# Covering the helical face of an ACT domain with a nanobody

## The surface and the starting binder

The surface to cover is a face built from two helices, together with the loop and strand that follow the second. The first helix presents several acidic side chains; the second offers a mix of polar, charged and greasy ones. The target is an ACT domain-containing protein from a Gammaproteobacteria bacterium, and the binder is a nanobody. Everything reported here is computed, not measured: a structure prediction model supplies the poses, and its interface score, not an experiment, sets every outcome. Whether any of these designs binds in reality is unknown.

Target sequence: MVRYLIRLQDLPGTLSDITEAIGDAGGNIVEVSHQRMFSNLSVKDAGLYLTVKTRGASQSQDILQRLMGLSYETTLLQG

Starting binder sequence: QVQLVESGGGLAQAGGSLRLSCAASGRTSSIRVMAWFRQPPGKEREFVAAGNVINGITYYADSVKGRFTISRDNAKNTVYLQMNSLKPEDTAVYYCAALVQRPGSRALFDWYWGQGTQVTVSS

Structure prediction before any mutation:
Amino acid sequence: MVRYLIRLQDLPGTLSDITEAIGDAGGNIVEVSHQRMFSNLSVKDAGLYLTVKTRGASQSQDILQRLMGLSYETTLLQG
Amino acid sequence: QVQLVESGGGLAQAGGSLRLSCAASGRTSSIRVMAWFRQPPGKEREFVAAGNVINGITYYADSVKGRFTISRDNAKNTVYLQMNSLKPEDTAVYYCAALVQRPGSRALFDWYWGQGTQVTVSS
């Protein structure tokens, strides 16, 4: 299993895109944790932690690149 | 719909350097990520490095961090892999790859692959 931290600016349509991209890659989302982030005095960002069951490192990397392809800042977390 | 052509492979000595290039053509406006993978002899293809076309953020496999640098020429739709401090373990066929957005979809992508270029690092 791997975890991704995704910085979001517009959650409703964004979450749909994220789950579709992960599903297209064959990933299985096991857990979703949503957290609002206050980065400054303007528009609030949201942080999305996803735990995804993957077949291995190749698929985990594929998913990372697909999330980055949606232009969301994404971090693959240890652990 | 996207064509990728690698160049720059060849033979190097341990501790040496090589620079790979990959030129993209076709539906290049739909490319979102340009990446390098490699397949060592007798092993599965593995990720090396990637650069996001939109925000410019790069990612590297742990085995190449600090030694390899991915870069892109936006005007030419060309991506490069500068490989320094080469090791015999870097011997592989190196593939250029592009993650391309499907027409009519925001969230669906396909990988397109070049033919590969051989890199051989001798001791």

Binder residues are numbered sequentially along the chain shown, not by an antibody scheme.

In the starting model, CDR3 lies over both helices. Arg106 pairs with target Asp17, Arg102 with target Asp24, and Phe109 rests on Arg66, Gly69 and Leu70 of the target. CDR2 covers the end of the second helix, where Ile57 and Tyr59 meet target Met68.

## The CDR2 edge and the base of CDR3

The first candidate combines Tyr59Trp in CDR2 with Ala107Tyr in CDR3. It is predicted to bind much more weakly than the start, which remains the current lead. Tyr59 had touched target Leu64 and Met68 and hydrogen-bonded to the backbone of Thr74, while Ala107 sat against Asp17 and Glu20. The model finds no reliable placement for the new pair, perhaps because two larger side chains are hard to fit without other adjustments.

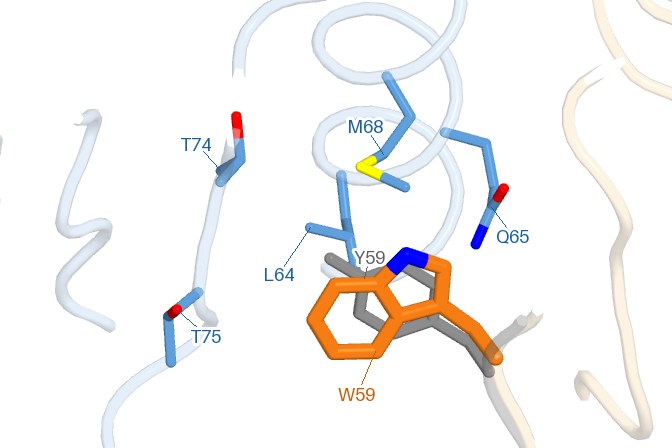
Close-up of Tyr59Trp near target Leu64, Met68 and Thr74, with the old side chain gray, the new one orange and the target's residues blue. Dashes in these pictures mark polar contacts in a single prediction; the text follows the consensus of the predictions, so the two can differ.

The next candidate carries Ala50Phe in CDR2 and Trp111Arg in CDR3. Predicted binding is essentially unchanged, and neither mutation is kept. Ala50 made only slight contact with target Gln65, whereas Phe50 reaches Leu64, Gln65 and Met68. Trp111 hydrogen-bonded to Asp62 and lay on Gln65; Arg111 forms a salt bridge with Asp62 and a hydrogen bond to Gln65. The added charge pairing may simply offset the lost aromatic surface.

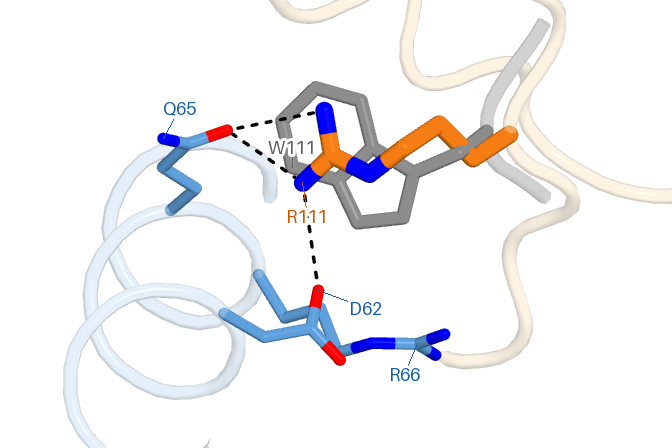
Close-up of Trp111Arg beside target Asp62, Gln65 and Arg66.

Ile54Val and Leu99Phe are tried together on the same lead. The calculation strongly disfavors them, so the lead stands. Ile54 only grazed target Ser71, but Leu99 rested on Gln65 and Arg66. With no dependable pose for the pair, the contacts do not explain the drop or separate the two mutations.

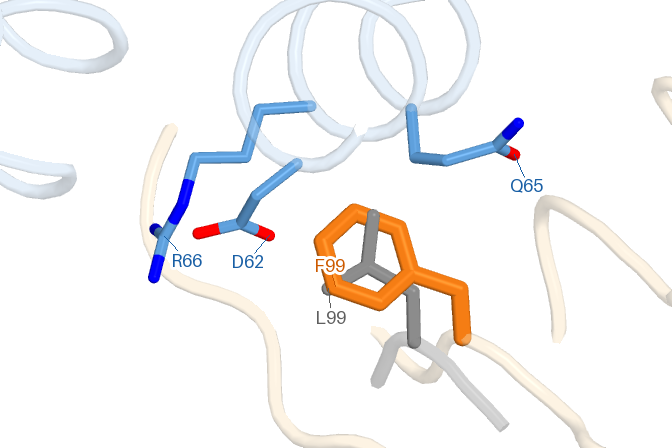
Close-up of Leu99Phe beside target Asp62, Gln65 and Arg66.

Another candidate changes Ile57Tyr, Leu99Ala, Arg106Lys and Ala107Val. It falls far behind in the prediction, and the lead is retained. Ile57 had covered target Met68, Leu99 had covered Gln65 and Arg66, and Arg106 had paired with Asp17 beside Ala107. None of these contacts can be traced confidently in the variant. Trimming Leu99 to alanine removes greasy surface, which may contribute.

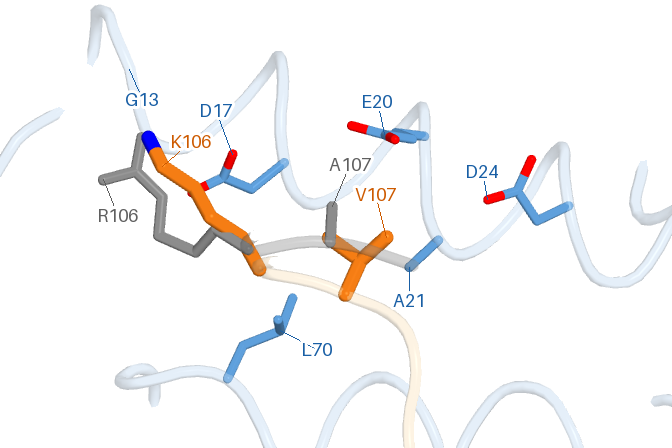
Close-up of Ala107Val and Arg106Lys near target Asp17, Glu20, Ala21, Asp24 and Leu70.

## The acidic helix beneath CDR3

Here Tyr59Trp and Ala107Tyr return, now accompanied by Leu99Tyr and Arg106Lys. This candidate is predicted to bind more tightly than the start, and all four mutations carry forward. Tyr107 hydrogen-bonds to target Asp17, spreads over Glu20, Ala21 and Leu70, and makes a backbone hydrogen bond to Arg66. Tyr99 adds Gly69 to the Gln65 and Arg66 contacts, Lys106 keeps the salt bridge to Asp17, and Trp59 keeps its hydrogen bond to the backbone of Thr74. The Arg102 pairing with Asp24 is lost. Since Trp59 and Tyr107 fared poorly without the changes at 99 and 106, the benefit seems to depend on the combination.

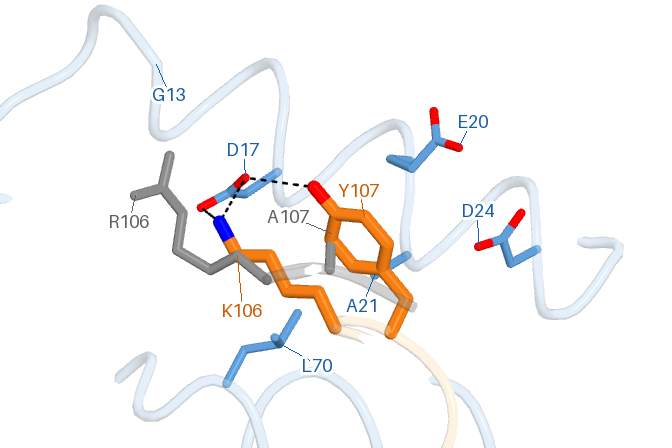
Close-up of Ala107Tyr and Arg106Lys near target Asp17, Glu20, Ala21, Asp24 and Leu70.

On this new lead, Arg32Pro, Tyr99Trp, Lys106Arg and Tyr107Lys are made together. The set is predicted to be strongly deleterious and is dropped. Arg32 had rested on target Gly69, while Tyr99, Lys106 and Tyr107 held the contacts just described. The model no longer places any of them with confidence. Lys107 adds charge near acidic residues but gives up the aromatic ring, a plausible part of the loss.

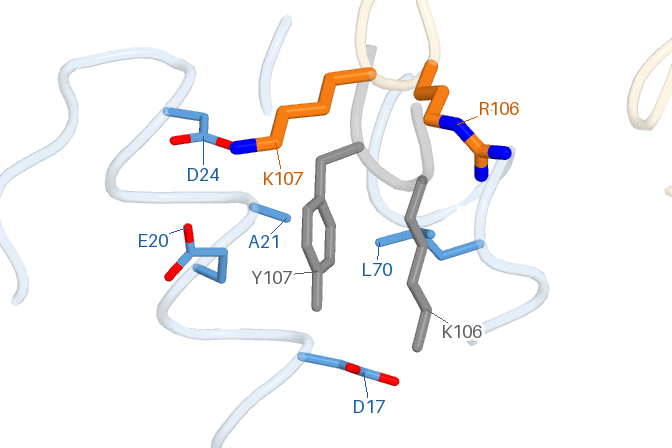
Close-up of Tyr107Lys and Lys106Arg, laid onto the earlier design's pose, near target Asp17, Glu20, Ala21, Asp24 and Leu70.

Arg32Lys in CDR1 is paired with Leu108Arg in CDR3. Predicted binding is improved, and both mutations join the lead. Lys32 covers target Gly69 just as Arg32 did. Leu108 had only marginal contact with Arg66, whereas Arg108 lies along Asp24 and forms a salt bridge with it, despite sitting close to the like-charged Arg66. The new pairing of opposite charges probably helps, though the two mutations are not tested apart.

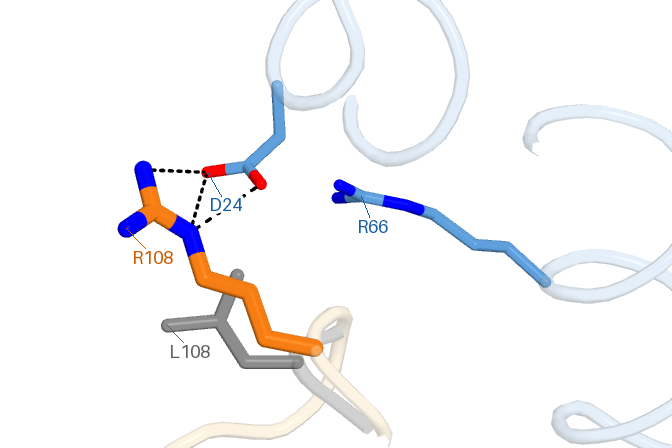
Close-up of Leu108Arg between target Asp24 and Arg66.

Asn52Tyr, Tyr99Phe, Tyr107Met and Phe109Lys form the next candidate. It comes out far behind in the prediction, leaving the lead as it was. Asn52 hydrogen-bonds to the backbone of target Met68 and to Ser71; Tyr99 hydrogen-bonds to the backbone of Arg66; Tyr107 hydrogen-bonds to Glu20; and Phe109 covers Arg66, Gly69 and Leu70. No trustworthy replacement contacts emerge. Lysine at 109 would bring positive charge toward Arg66, one likely penalty among several changes.

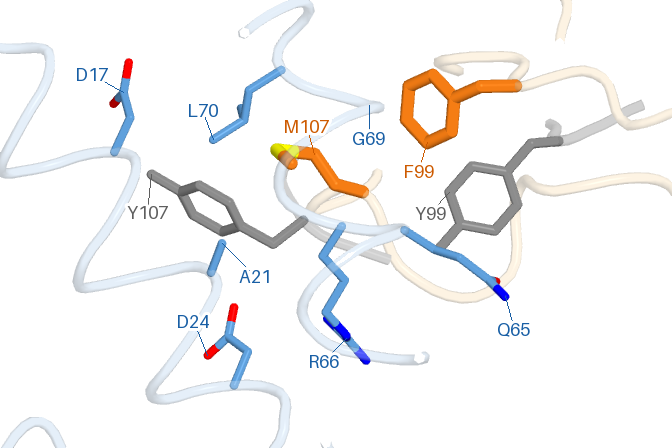
Close-up of Tyr107Met and Tyr99Phe near target Asp17, Asp24, Gln65, Arg66 and Leu70.

## The turn after the second helix

Asn52Thr and Phe109Asp are the next mutations. Together they are predicted to weaken binding greatly, and neither is adopted. Asn52 bonds to Met68 and Ser71 of the target, and Phe109 supplies greasy contact with Arg66, Gly69 and Leu70. The variant's own contacts cannot be read reliably. Exchanging an aromatic side chain for a small charged one against Leu70 is a reasonable suspect.

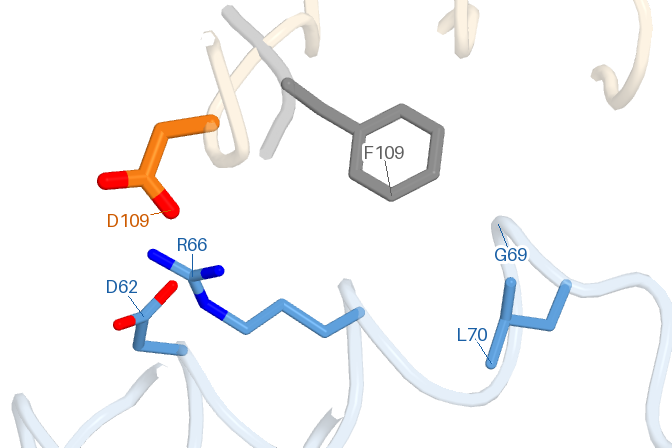
Close-up of Phe109Asp near target Asp62, Arg66, Gly69 and Leu70.

Ala50Phe reappears, this time with Asn55Gln, Trp59Thr and Trp111Asn. The calculation disfavors this candidate by a wide margin, and the lead is unchanged. Asn55 hydrogen-bonds to the backbone of target Ser71, Trp59 covers Met68 and bonds to the backbone of Thr74, and Trp111 both bonds to and covers Gln65. The new pose is too uncertain to compare. Losing two tryptophans removes much aromatic surface, which may matter most.

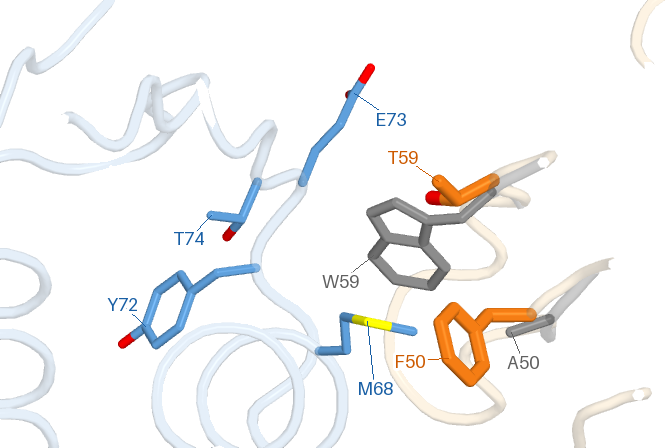
Close-up of Trp59Thr and Ala50Phe, laid onto the earlier design's pose, near target Met68, Tyr72, Glu73 and Thr74.

Asn55Ser, Ile57Leu, Tyr107Leu and Arg108Asp follow. Predicted binding is sharply reduced, so the lead holds. In that lead, Ile57 touches target Glu73, Tyr107 bonds to Glu20, and Arg108 pairs with Asp24. The variant has no settled interface to inspect. Aspartate at 108 would set negative charge against Asp24, a likely source of repulsion.

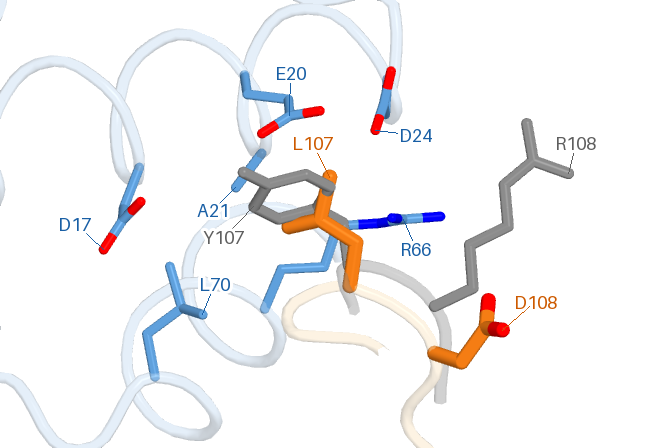
Close-up of Tyr107Leu and Arg108Asp near target Asp17, Glu20, Asp24, Arg66 and Leu70.

Asn52Thr is tested again, now beside Lys106Trp. This pair, too, is predicted to be highly deleterious and is set aside. Asn52's bonds to target Met68 and Ser71 are at stake, as is the salt bridge from Lys106 to Asp17. Tryptophan cannot supply the positive charge that pairs with Asp17, which may explain part of the fall; the model gives no firm contacts for either newcomer.

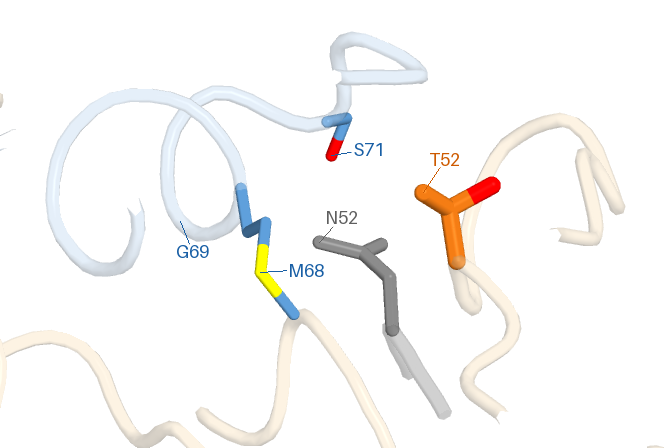
Close-up of Asn52Thr near target Met68, Gly69 and Ser71.

Lys32Arg, which restores the starting residue, is combined with Asn52Ala. The candidate is predicted to bind more tightly, and both mutations enter the lead. Arg32 still rests on target Gly69. Ala52 keeps contact with Ser71 but loses Asn52's hydrogen bonds to Ser71 and the backbone of Met68. The listed contacts do not account for the gain, nor do they show which mutation brings it.

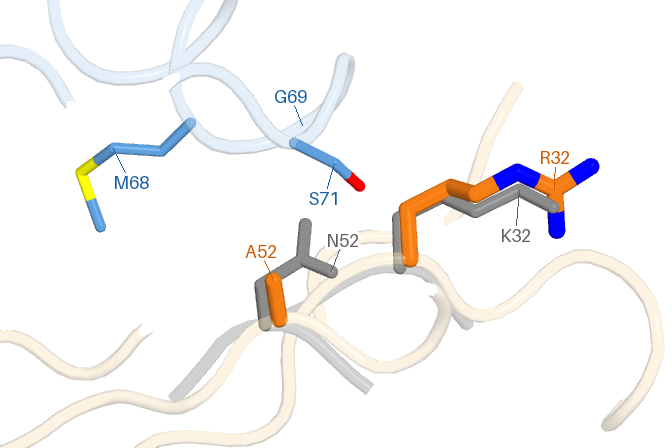
Close-up of Asn52Ala and Lys32Arg near target Met68, Gly69 and Ser71.

## CDR2 and CDR3 on the updated lead

Ala50Gly, Tyr99Leu, Tyr107Phe and Phe109Tyr are introduced at once. The result is predicted to bind far more weakly, and the lead stays in place. Tyr99 bonds to the backbone of target Arg66, and Tyr107 now bonds to Asp17. Neither leucine nor phenylalanine has a hydroxyl to preserve those bonds, a possible cause, although the variant's pose is unresolved.

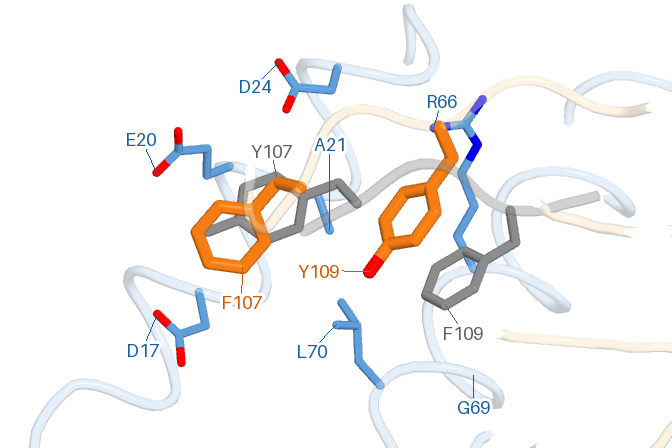
Close-up of Tyr107Phe and Phe109Tyr near target Asp17, Glu20, Asp24, Arg66 and Leu70.

Ile54Trp and Asn55Phe enlarge neighboring CDR2 positions. They come out far behind in the prediction and are not kept. Trp54 finds no lasting contact with the target. Phe55 touches Ser71 but cannot replace the side-chain hydrogen bond that Asn55 made to its backbone, probably a real cost in the model. Ala52 also loses Ser71, while Arg32 gains a hydrogen bond to the backbone of Gly69.

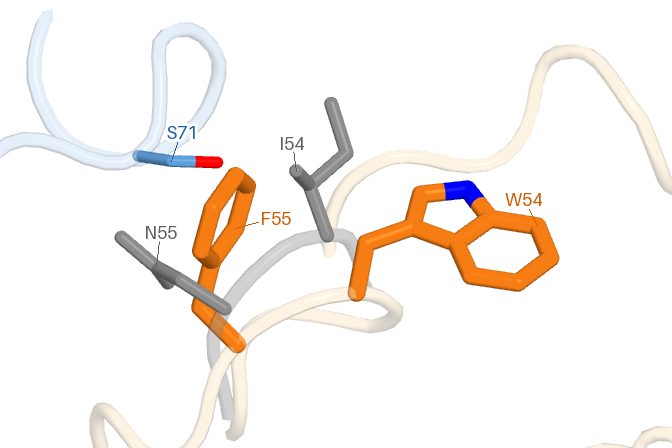
Close-up of Asn55Phe and Ile54Trp near target Ser71.

Asn55Gln, Ile57Val, Tyr107Lys and Arg108Lys make up another candidate. It is strongly disfavored by the calculation, and the lead does not change. The residues replaced contact Ser71, Glu73, the acidic helix and Asp24 of the target, in that order. Lys108 retains positive charge, so charge alone does not explain the result; loss of the Tyr107 ring may contribute, but the pose is unclear.

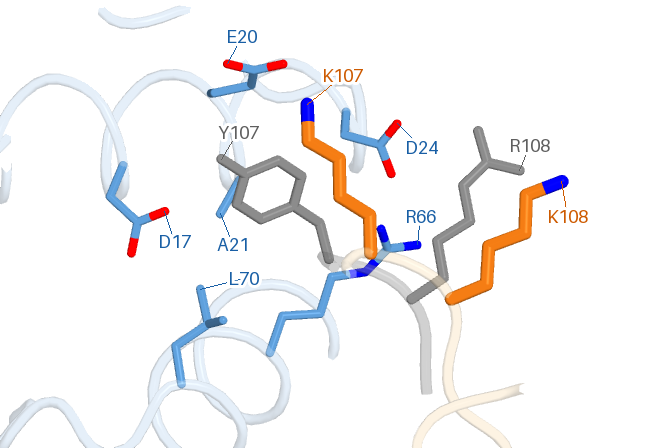
Close-up of Tyr107Lys and Arg108Lys near target Asp17, Glu20, Asp24, Arg66 and Leu70.

The overall best is therefore the lead carrying Asn52Ala, Tyr59Trp, Leu99Tyr, Arg106Lys, Ala107Tyr and Leu108Arg, with Arg32 as at the start. It is predicted to bind far more tightly than the starting design, and confidence in its modelled interface is moderate.

Final binder sequence: QVQLVESGGGLAQAGGSLRLSCAASGRTSSIRVMAWFRQPPGKEREFVAAGAVINGITWYADSVKGRFTISRDNAKNTVYLQMNSLKPEDTAVYYCAAYVQRPGSKYRFDWYWGQGTQVTVSS

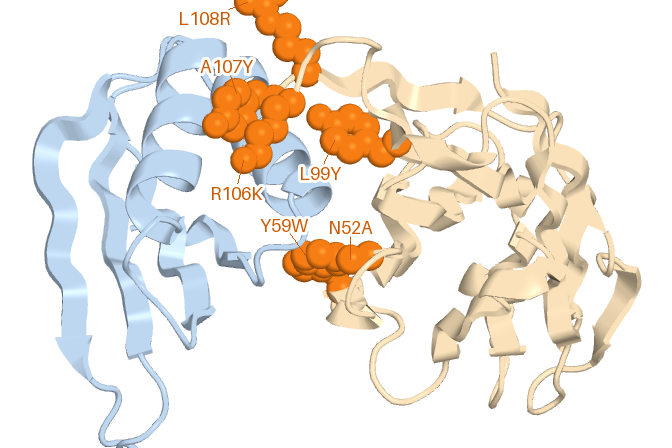
The whole final complex, with the target pale blue, the binder pale orange and the side chains that differ from the start shown as orange spheres.

## What this target wants from a binder

The predictions favor a CDR3 that pairs aromatic surface with well-placed positive charge. Tyrosines at 99 and 107 suit the ground between the helices, where each can combine ring contact with hydrogen bonding. Lys106 answers target Asp17 and Arg108 answers Asp24. Phe109 covers Arg66, Gly69 and Leu70, and the lysine, aspartate and tyrosine replacements there all appear in disfavored candidates.

Along CDR2, the predictions favor Trp59 over Met68 and Thr74, Asn55 for its bond to the backbone of Ser71, and Ile57 beside Glu73. Position 52 does well with small alanine, though that gain is shared with Lys32Arg. In CDR1, either lysine or arginine at 32 serves against Gly69. Trp111 is worth keeping on Gln65, although arginine there, tested with Ala50Phe, is predicted to be neutral.

What the predictions advise against is negative charge facing Asp24, loss of the rings at 59 and 107, and bulk at 54 and 55. Most of these warnings come from mutations made together, so they identify risky combinations more firmly than single culprits. Tyr107 shows why: with Trp59 alone it is disfavored, but with Tyr99 and Lys106 as well it belongs to an improved design.